# Side-chain substitutions in a minibinder against symerythrin

Symerythrin is a helical di-iron protein of the ferritin-like superfamily. The site considered here lies mostly along its helices and mixes nonpolar side chains with acidic and basic ones. The binder is a helical miniprotein of 94 residues.

Target sequence: MGLNYNQEDFMGLDRFFQDAVSHNNTDANAASSIEVEMYECDCMYPTFAEIARRSGQPEIGAMFDAIAKEEGMHAQLLTKLYSELEVKDSAETLEAKRLVSTIESQIDAVASDSRGLRRALETALEVETIESQKTYPAFAKLAAEQGNMEVATAFEAIVKSETKHANWVKRALENLLEVA

Starting binder: MEKMDIDFSNEKSIEELIEAFNNANQDEREDLFEQFLDKMEEDIDEGKVPLDLYITFVKVGKVMLGGVNPLRPSARELIRRLYRVFPRILRAAQ

In silico complex, binder last:
Amino acid sequence: MGLNYNQEDFMGLDRFFQDAVSHNNTDANAASSIEVEMYECDCMYPTFAEIARRSGQPEIGAMFDAIAKEEGMHAQLLTKLYSELEVKDSAETLEAKRLVSTIESQIDAVASDSRGLRRALETALEVETIESQKTYPAFAKLAAEQGNMEVATAFEAIVKSETKHANWVKRALENLLEVA
Amino acid sequence: MEKMDIDFSNEKSIEELIEAFNNANQDEREDLFEQFLDKMEEDIDEGKVPLDLYITFVKVGKVMLGGVNPLRPSARELIRRLYRVFPRILRAAQ
């Protein structure tokens, strides 16, 4: 059994993420990237990891945990360059992040959907592919054009990391679909 | 900005929301982000959070989070609200 991966099946998802993260201002792009990477680190990938574990796929869960950790490192990299910006977490934001980080006890019902892991992997693949091929390369290019080479270098490093994540997720999704 | 008729179970409705968001200026993006959050809370309160829609909430949340400018205080308030609403989705699904 093979899943049909024709281009039509993914065209809407490609547009789904493509333009939402672009600003014509490197400081705004960096601030937005910090928030997105923290959301991926604290919310999205931990949720996907728990879905994977409760679906009987602990190796995929470990992959998502590793990706989450690296997304946090991306946020730290950019935060160090922007330590004087008002992009610090408030006490309210830190408490919300702590509550979300306890999602393990809250997600049993989500994991009961047998299609949930496949959808999580497909979402992760789209996210990592868009970030590595479009979003962060464009941010790096704009930062360089605006003379901010430290930020450009940071975005280029993040591109390499997200390319690795896209390859991990693609392989995991292919392996899951081949066994099913 | 005009209120959109958001239906998280309808892929075309979500595609329309995202296209409107992507073509919007920052003030309009924040308005659509707020509408997204309002609809999420409404669905949670009404018990309309089916498990297969959870991934959709995560995806739209990421898109909107990435599309606003956190250097604006109004955007930071929406981000804080997203973090307060997100855990409620998991509890409502139980």
């Amino acid at each position: 059994m093979g899943l049909n991966y024709n281009q039509e099946d993914f065209m809407g998802l490609d547009r789904f993420f493509q333009d939402a993260v672009s600003h014509n201002n490197t400081d705004a792009n960096a601030a937005s990237s910090i928030e997105v990477e923290m959301y991926e680190c604290d919310c999205m990938y931990p949720t996907f990891a728990e879905i994977a574990r409760r679906s009987g796929q602990p190796e995929i869960g470990a992959m998502f945990d590793a990706i989450a950790k690296e997304e946090g490192m991306h946020a730290q990299l950019l935060t160090k360059l922007y330590s004087e910006l008002e992009v610090k977490d408030s006490a309210e934001t830190l408490e919300a992040k702590r509550l979300v980080s306890t999602i393990e006890s809250q997600i049993d019902a989500v994991a009961s959907d047998s299609r949930g892991l496949r959808r999580a992997l497909e979402t992760a693949l789209e996210v990592e592919t868009i970030e590595s091929q479009k979003t962060y390369p464009a941010f790096a290019k704009l930062a360089a054009e605006q003379g901010n080479m430290e930020v450009a270098t940071a975005f280029e490093a993040i591109v390499k990391s997200e390319t690795k994540h896209a390859n991990w997720v693609k392989r995991a999704l292919e392996n899951l679909l081949e066994v099913a | 900005m005009e209120k959109m008729d958001i239906d998280f179970s309808n892929e075309k409705s979500i595609e329309e929301l995202i296209e409107a968001f992507n073509n919007a200026n920052q003030d309009e993006r924040e308005d659509l982000f707020e509408q997204f959050l309002d609809k999420m809370e409404e669905d949670i309160d009404e018990g309309k959070v089916p498990l297969d829609l959870y991934i959709t909430f995560v995806k739209v949340g990421k898109v909107m989070l990435g599309g606003v400018n956190p250097l604006r205080p109004s955007a930071r308030e929406l981000i804080r609200r997203l973090y307060r609403v997100f855990p409620r989705i998991l509890r409502a699904a139980q």

Every structure and binding outcome described here comes from computation, not experiment. Each round makes one or more substitutions in the running best, initially the starting binder. Target residues are identified as such, and all others belong to the binder.

## Round 1: Asn22Ile, Ile55Glu and Ile79Arg

This variant's predicted affinity is far lower than the starting binder's, and it has no reliable pose. Beforehand, Asn22 hydrogen-bonds to the backbone of target Ala20, Ile55 lies against target Phe48, Arg119 and Ala120, and Ile79 meets target Glu35. Burying a carboxylate beside an aromatic ring may be costly, but the three effects cannot be separated.

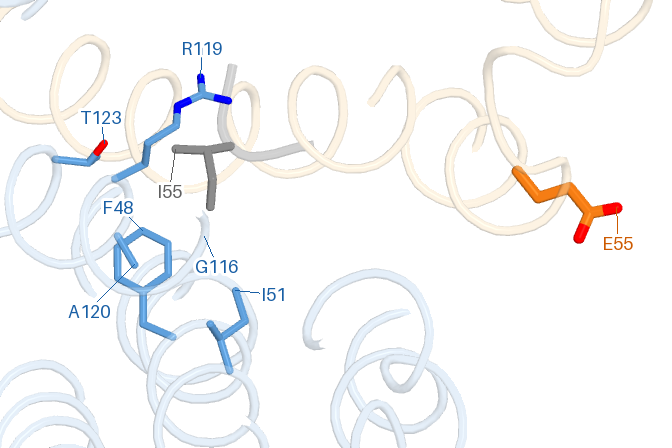
Ile55Glu, laid onto the earlier pose near target Phe48, Arg119 and Ala120, with the old side chain gray, the new one orange and target residues blue. Dashes in these pictures mark polar contacts in a single prediction; the text counts only contacts that most of the models share.

## Round 2: Leu65Trp

For Leu65Trp, the result is a large loss in computed binding. Leu65, on helix 3, fits against target Glu35, Val36 and Tyr39. With tryptophan no dependable complex emerges, probably because the indole is too bulky for that space.

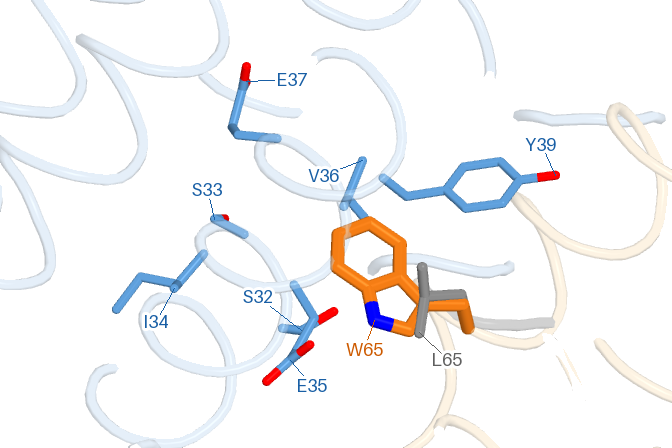
Leu65Trp, laid onto the earlier pose near target Glu35, Val36 and Tyr39.

## Round 3: Tyr54Val, Leu65Lys and Arg80Gln

With these substitutions, the binder is expected to grip far more loosely than the running best. Tyr54 rests on target Thr47 and Val110, whereas valine only grazes that threonine. Gln80 gives up the arginine's contact with target Glu92. Lys65 gains a salt bridge to target Glu35 but leaves target Val36. The new charge pair apparently cannot repay the lost packing.

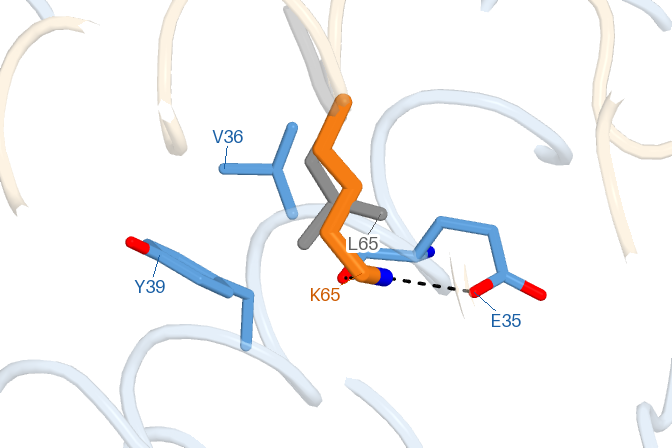
Leu65Lys beside target Glu35, Val36 and Tyr39.

## Round 4: Asp52Asn

Asp52Asn pushes predicted binding sharply downward, leaving the pose uncertain. Asp52, on helix 3, only brushes target Asp113, Arg115 and Arg119. Asparagine is similar in size but neutral, which suggests that attraction to the arginines matters even without close contact.

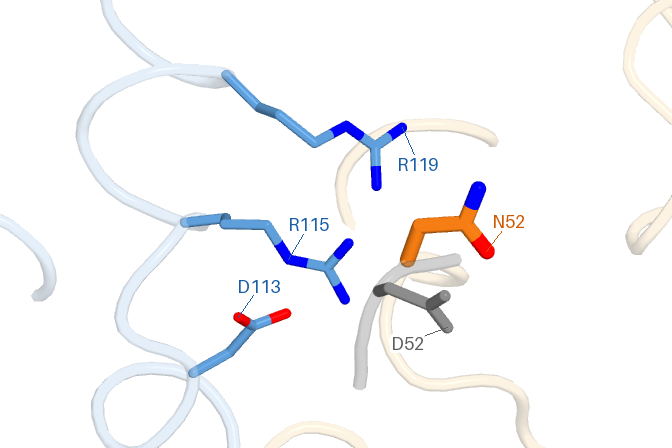
Asp52Asn, laid onto the earlier pose near target Asp113, Arg115 and Arg119.

## Round 5: Gly66His

The modelled affinity of Gly66His is lower than that of the running best. Near the end of helix 3, the Gly66 backbone hydrogen-bonds to target Ser32. With histidine, that bond goes to target His23, and the side chain meets target Phe17 and Val36. Lys62 also loses its packing against target Glu40, so the ring may unsettle its neighbours.

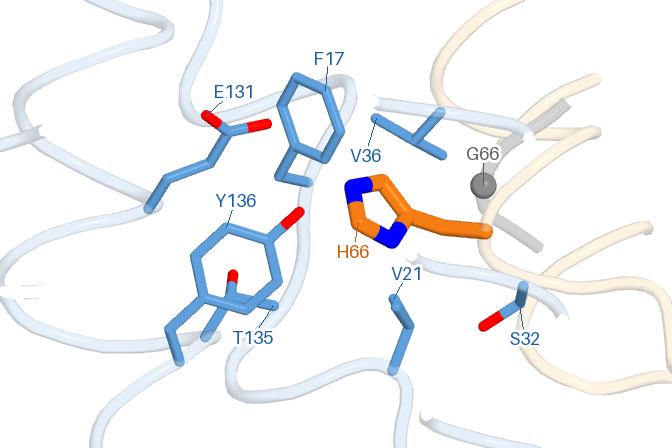
Gly66His among target Phe17, Ser32 and Val36.

## Round 6: Ile55Phe

For Ile55Phe, the result is a gain in predicted binding, and the substitution is carried forward. This helix 3 position keeps its contacts with target Phe48, Arg119 and Ala120 and now reaches target Val110. Tyr54 also meets target Phe48, although Lys62 leaves target Tyr39. The ring plausibly covers more of the nonpolar patch.

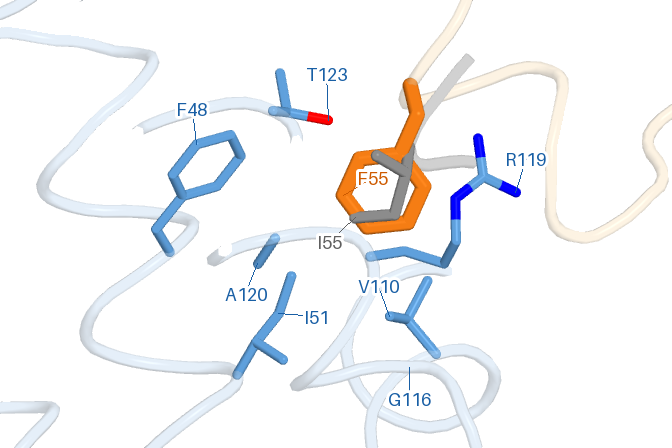
Ile55Phe among target Phe48, Val110, Arg119 and Ala120.

## Round 7: Ala93Asn

Once Ala93Asn is made, the binder is expected to hold on more loosely. Ala93, at the end of helix 4, lightly touches target Ser105 and Ala109. The variant docks differently, with a backbone hydrogen bond from Asn93 to target Arg119. A larger, polar group may suit the original placement poorly.

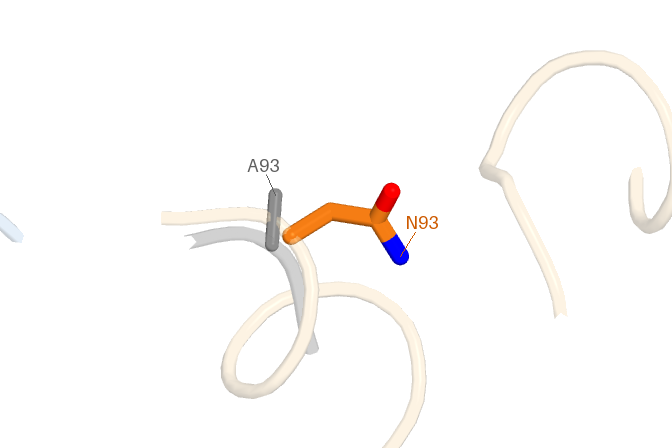
Ala93Asn, with the old binder laid onto the new pose and no target residue close enough to draw.

## Round 8: Val49Phe, Phe55Asp and Tyr83Phe

Together these drive computed binding far down, and no trustworthy pose remains. In the running best, Val49 skims target Gln106, Phe55 covers the patch around target Phe48, and Tyr83 lies on target Tyr39, Cys43, Glu92 and Thr93. An acid at position 55 is again a suspect, though again not isolated.

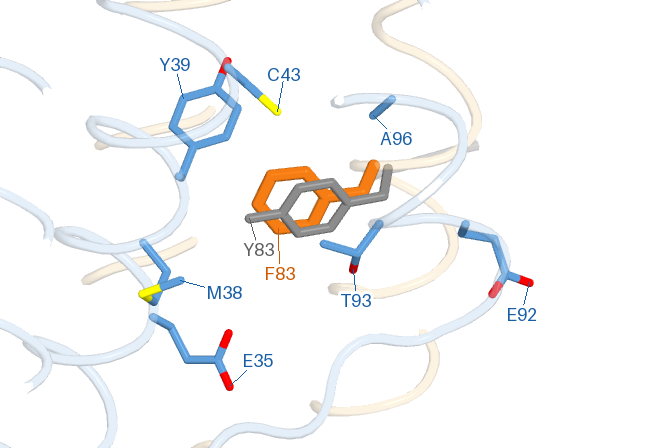
Tyr83Phe, laid onto the earlier pose near target Tyr39, Cys43 and Glu92.

## Round 9: Gln26Met

The predicted affinity of Gln26Met is far below that of the running best. Gln26, on helix 2, hydrogen-bonds to target His23, whereas methionine finds no lasting partner. The binder shifts, Tyr54 leaves target Phe48, and Lys62 loses its salt bridge to target Glu40. The amide may help hold the binder in register.

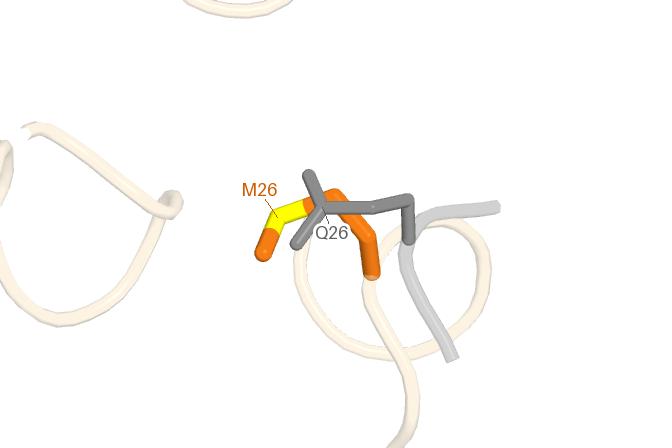
Gln26Met, with the old binder laid onto the new pose and no target residue close enough to draw.

## Round 10: Lys62Asp

The result for Lys62Asp is a large loss in modelled binding, with no reliable docking. Lys62, on helix 3, touches target Val36 and Val127 and forms salt bridges with target Glu40 and Glu131. An aspartate would probably be repelled by these glutamates.

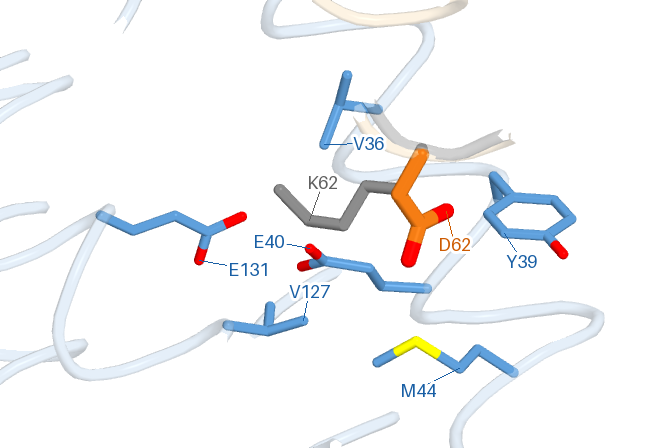
Lys62Asp, laid onto the earlier pose near target Glu40, Val127 and Glu131.

## Round 11: Arg80Asp, Phe86Ala and Arg91His

After these helix 4 substitutions, the expected grip is far looser and the pose unresolved. Beforehand, Arg80 brushes target Glu92, Phe86 sits on target Cys43 and Val100, and Arg91 forms a salt bridge with target Glu95. Losing the ring and losing positive charge near these acids could both contribute.

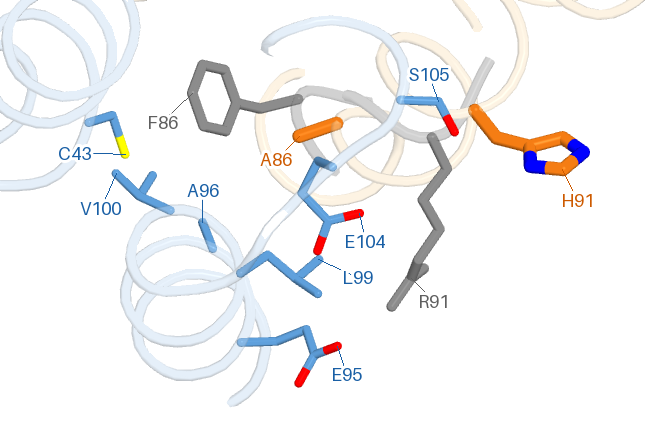
Phe86Ala and Arg91His, laid onto the earlier pose near target Cys43, Glu95 and Val100.

## Round 12: Pro87Tyr

Pro87Tyr leaves predicted binding about where it is and is not kept. Proline and tyrosine both reach target Leu99 from helix 4, so the larger ring finds no new partner. Elsewhere, Tyr54 meets target Ile51 and Leu71 meets target Leu85, without evident benefit.

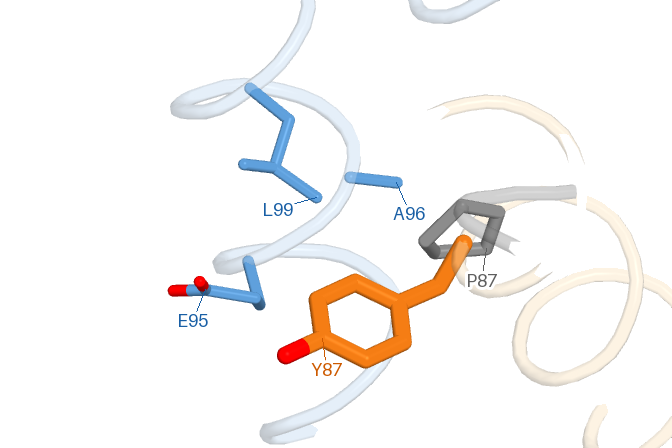
Pro87Tyr beside target Glu95, Ala96 and Leu99.

## Round 13: Val58Trp

The computed affinity of Val58Trp is far lower than that of the running best. Both side chains contact target Met44 from helix 3, but the variant adopts a different pose. The fused rings of tryptophan may not fit the original arrangement.

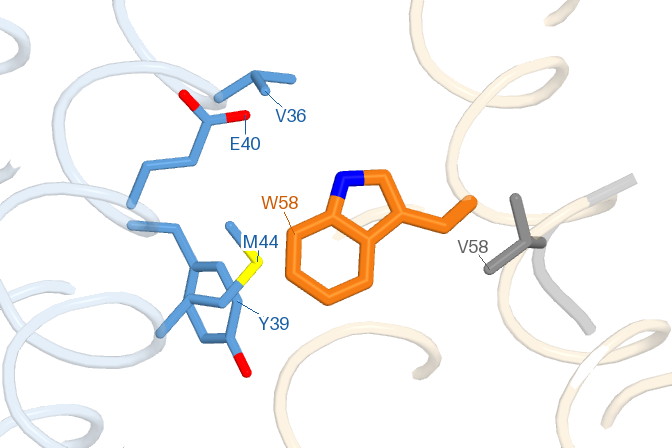
Val58Trp near target Tyr39 and Met44, with the old binder laid onto the new pose.

## Round 14: Lys62Asn

For Lys62Asn, predicted binding is roughly at parity with the running best, and lysine stays. Asparagine gives up the salt bridges but hydrogen-bonds to target Glu40 and still touches target Val127. Read alongside Lys62Asp, this suggests that a neutral donor suffices here, while a negative charge is harmful.

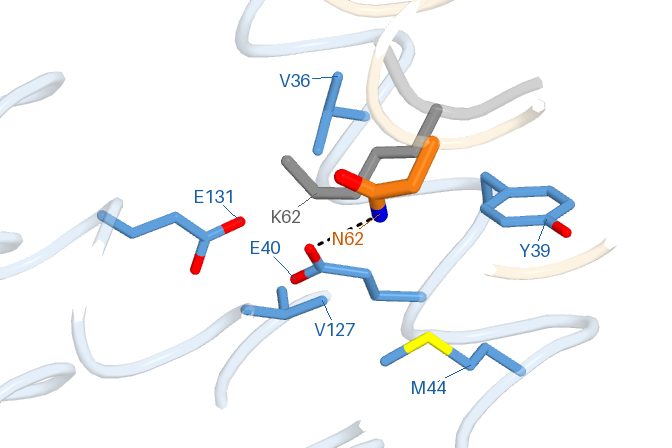
Lys62Asn beside target Glu40, Val127 and Glu131.

## Round 15: Val49Asp

Once Val49Asp is made, the binder is expected to grip more tightly, and it becomes the running best. In the loop before helix 3, valine only skims target Gln106, and aspartate has no consistent partner. Tyr54, however, gains a hydrogen bond to target Thr47 and packing against target Ile51 and Val110. Contacts at position 49 do not explain the gain, which may be indirect.

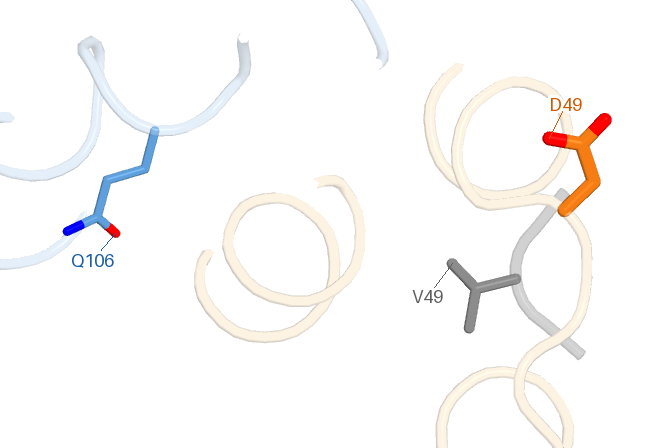
Val49Asp near target Gln106.

## Round 16: Gly66Met

Gly66Met hardly moves modelled binding, so glycine stays. Methionine preserves the backbone hydrogen bond to target Ser32 and adds packing that includes target Val36, Tyr136 and Phe139. Losses elsewhere, such as the bond from Tyr54 to target Thr47, may cancel the benefit. Its flexible chain is perhaps easier to accommodate than a histidine ring.

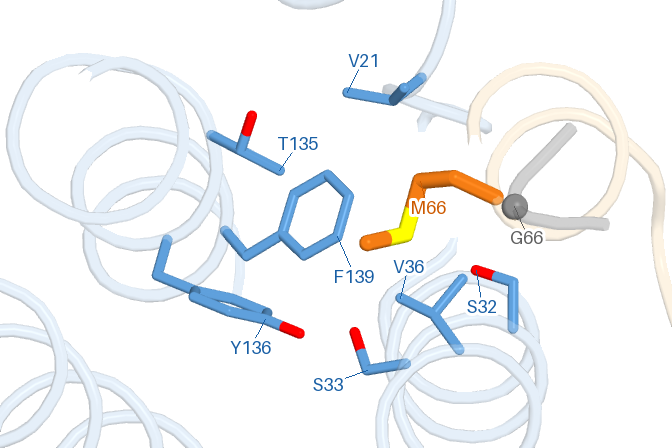
Gly66Met among target Ser32, Val36, Tyr136 and Phe139.

## Round 17: Tyr54Leu, Phe55Ile and Val58Phe

This variant's predicted affinity is higher than that of the running best, and all three substitutions are carried forward. Val58 touches target Met44 and Phe48, while Phe58 also reaches target Tyr39, Cys43 and Thr47. Its neighbours shrink and shed contacts, Leu54 keeping target Thr47 and Val110, and Ile55 keeping target Phe48 and Arg119.

Asp49 now forms a salt bridge with target Arg115, though it also nears the like-charged target Asp113, and Lys62 loses its bridge to target Glu40. Moving aromatic bulk along helix 3 may improve the fit, but no single substitution can take the credit.

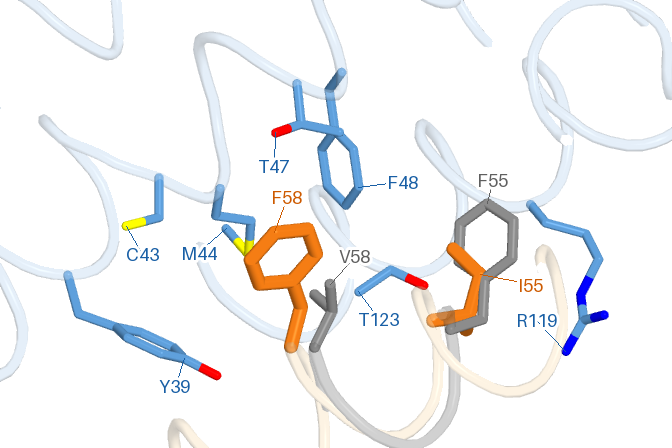
Phe55Ile and Val58Phe against target Tyr39, Met44, Phe48 and Arg119.

## Round 18: Ile55Phe, Asn69Asp and Gln94Arg

The result for this combination is a loss in computed binding. Phe55 adds contacts with target Ala120 and Thr123, but Leu51 leaves target Val110 and Arg119. In the loops, Asp69 loosens the contact with target Ala28, and Arg94 still touches target Gln106 but lacks the glutamine's hydrogen bond. Since Ile55Phe alone is favourable in round 6, either the loop substitutions or crowding beside Phe58 may be responsible.

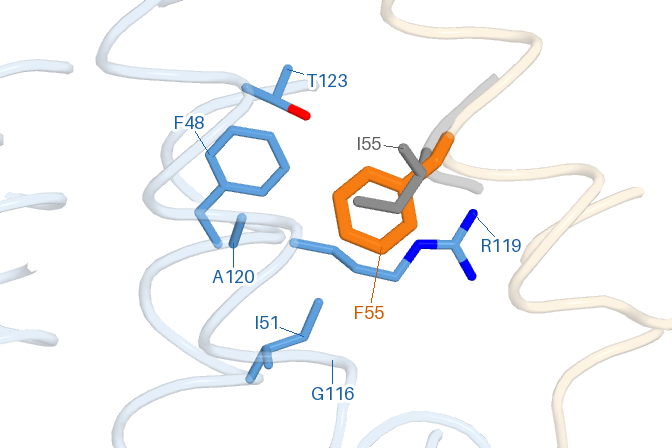
Ile55Phe among target Phe48, Arg119, Ala120 and Thr123.

## The best design

The best design overall comes from round 17. It differs from the start by Val49Asp, Tyr54Leu and Val58Phe, and is predicted to bind far better, in a confidently modelled pose.

Final binder: MEKMDIDFSNEKSIEELIEAFNNANQDEREDLFEQFLDKMEEDIDEGKDPLDLLITFFKVGKVMLGGVNPLRPSARELIRRLYRVFPRILRAAQ

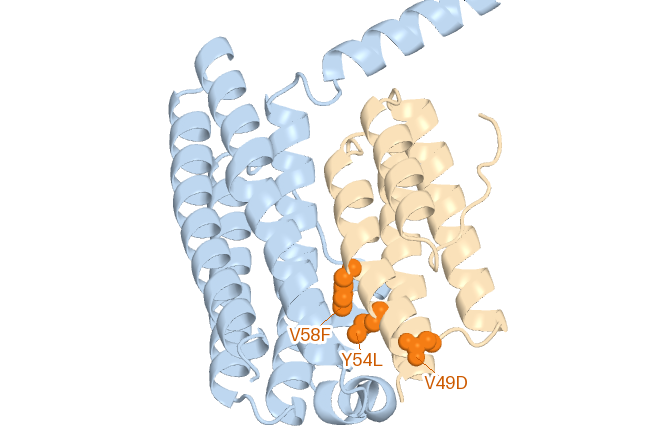
The whole final complex, with the target pale blue, the binder pale orange and the side chains that differ from the start as orange spheres.

## What symerythrin wants from a binder

The predictions favor a nonpolar face on helix 3, laid over target Tyr39, Met44, Thr47, Phe48 and Val110. Leu54, Ile55 and Phe58 are the best combination tried, with Leu65 extending the face to target Val36. Phenylalanine also suits position 55 when its neighbours are Tyr54 and Val58. On helix 4, Tyr83 and Phe86 cover target Cys43 and Ala96, though neither is tested alone.

Around this core, the predictions favor aspartate at positions 49 and 52, near target Arg115, and a hydrogen-bond donor such as lysine or asparagine at 62, facing the target's glutamates. They also favor keeping Gln26 and the small Ala93.

They argue against tryptophan at 58 or 65, histidine at 66, an acid at 62 and, less certainly, an acid at 55. Extra bulk from methionine at 66 or tyrosine at 87 brings no predicted gain, so each new contact has to be judged together with what happens across the rest of the interface.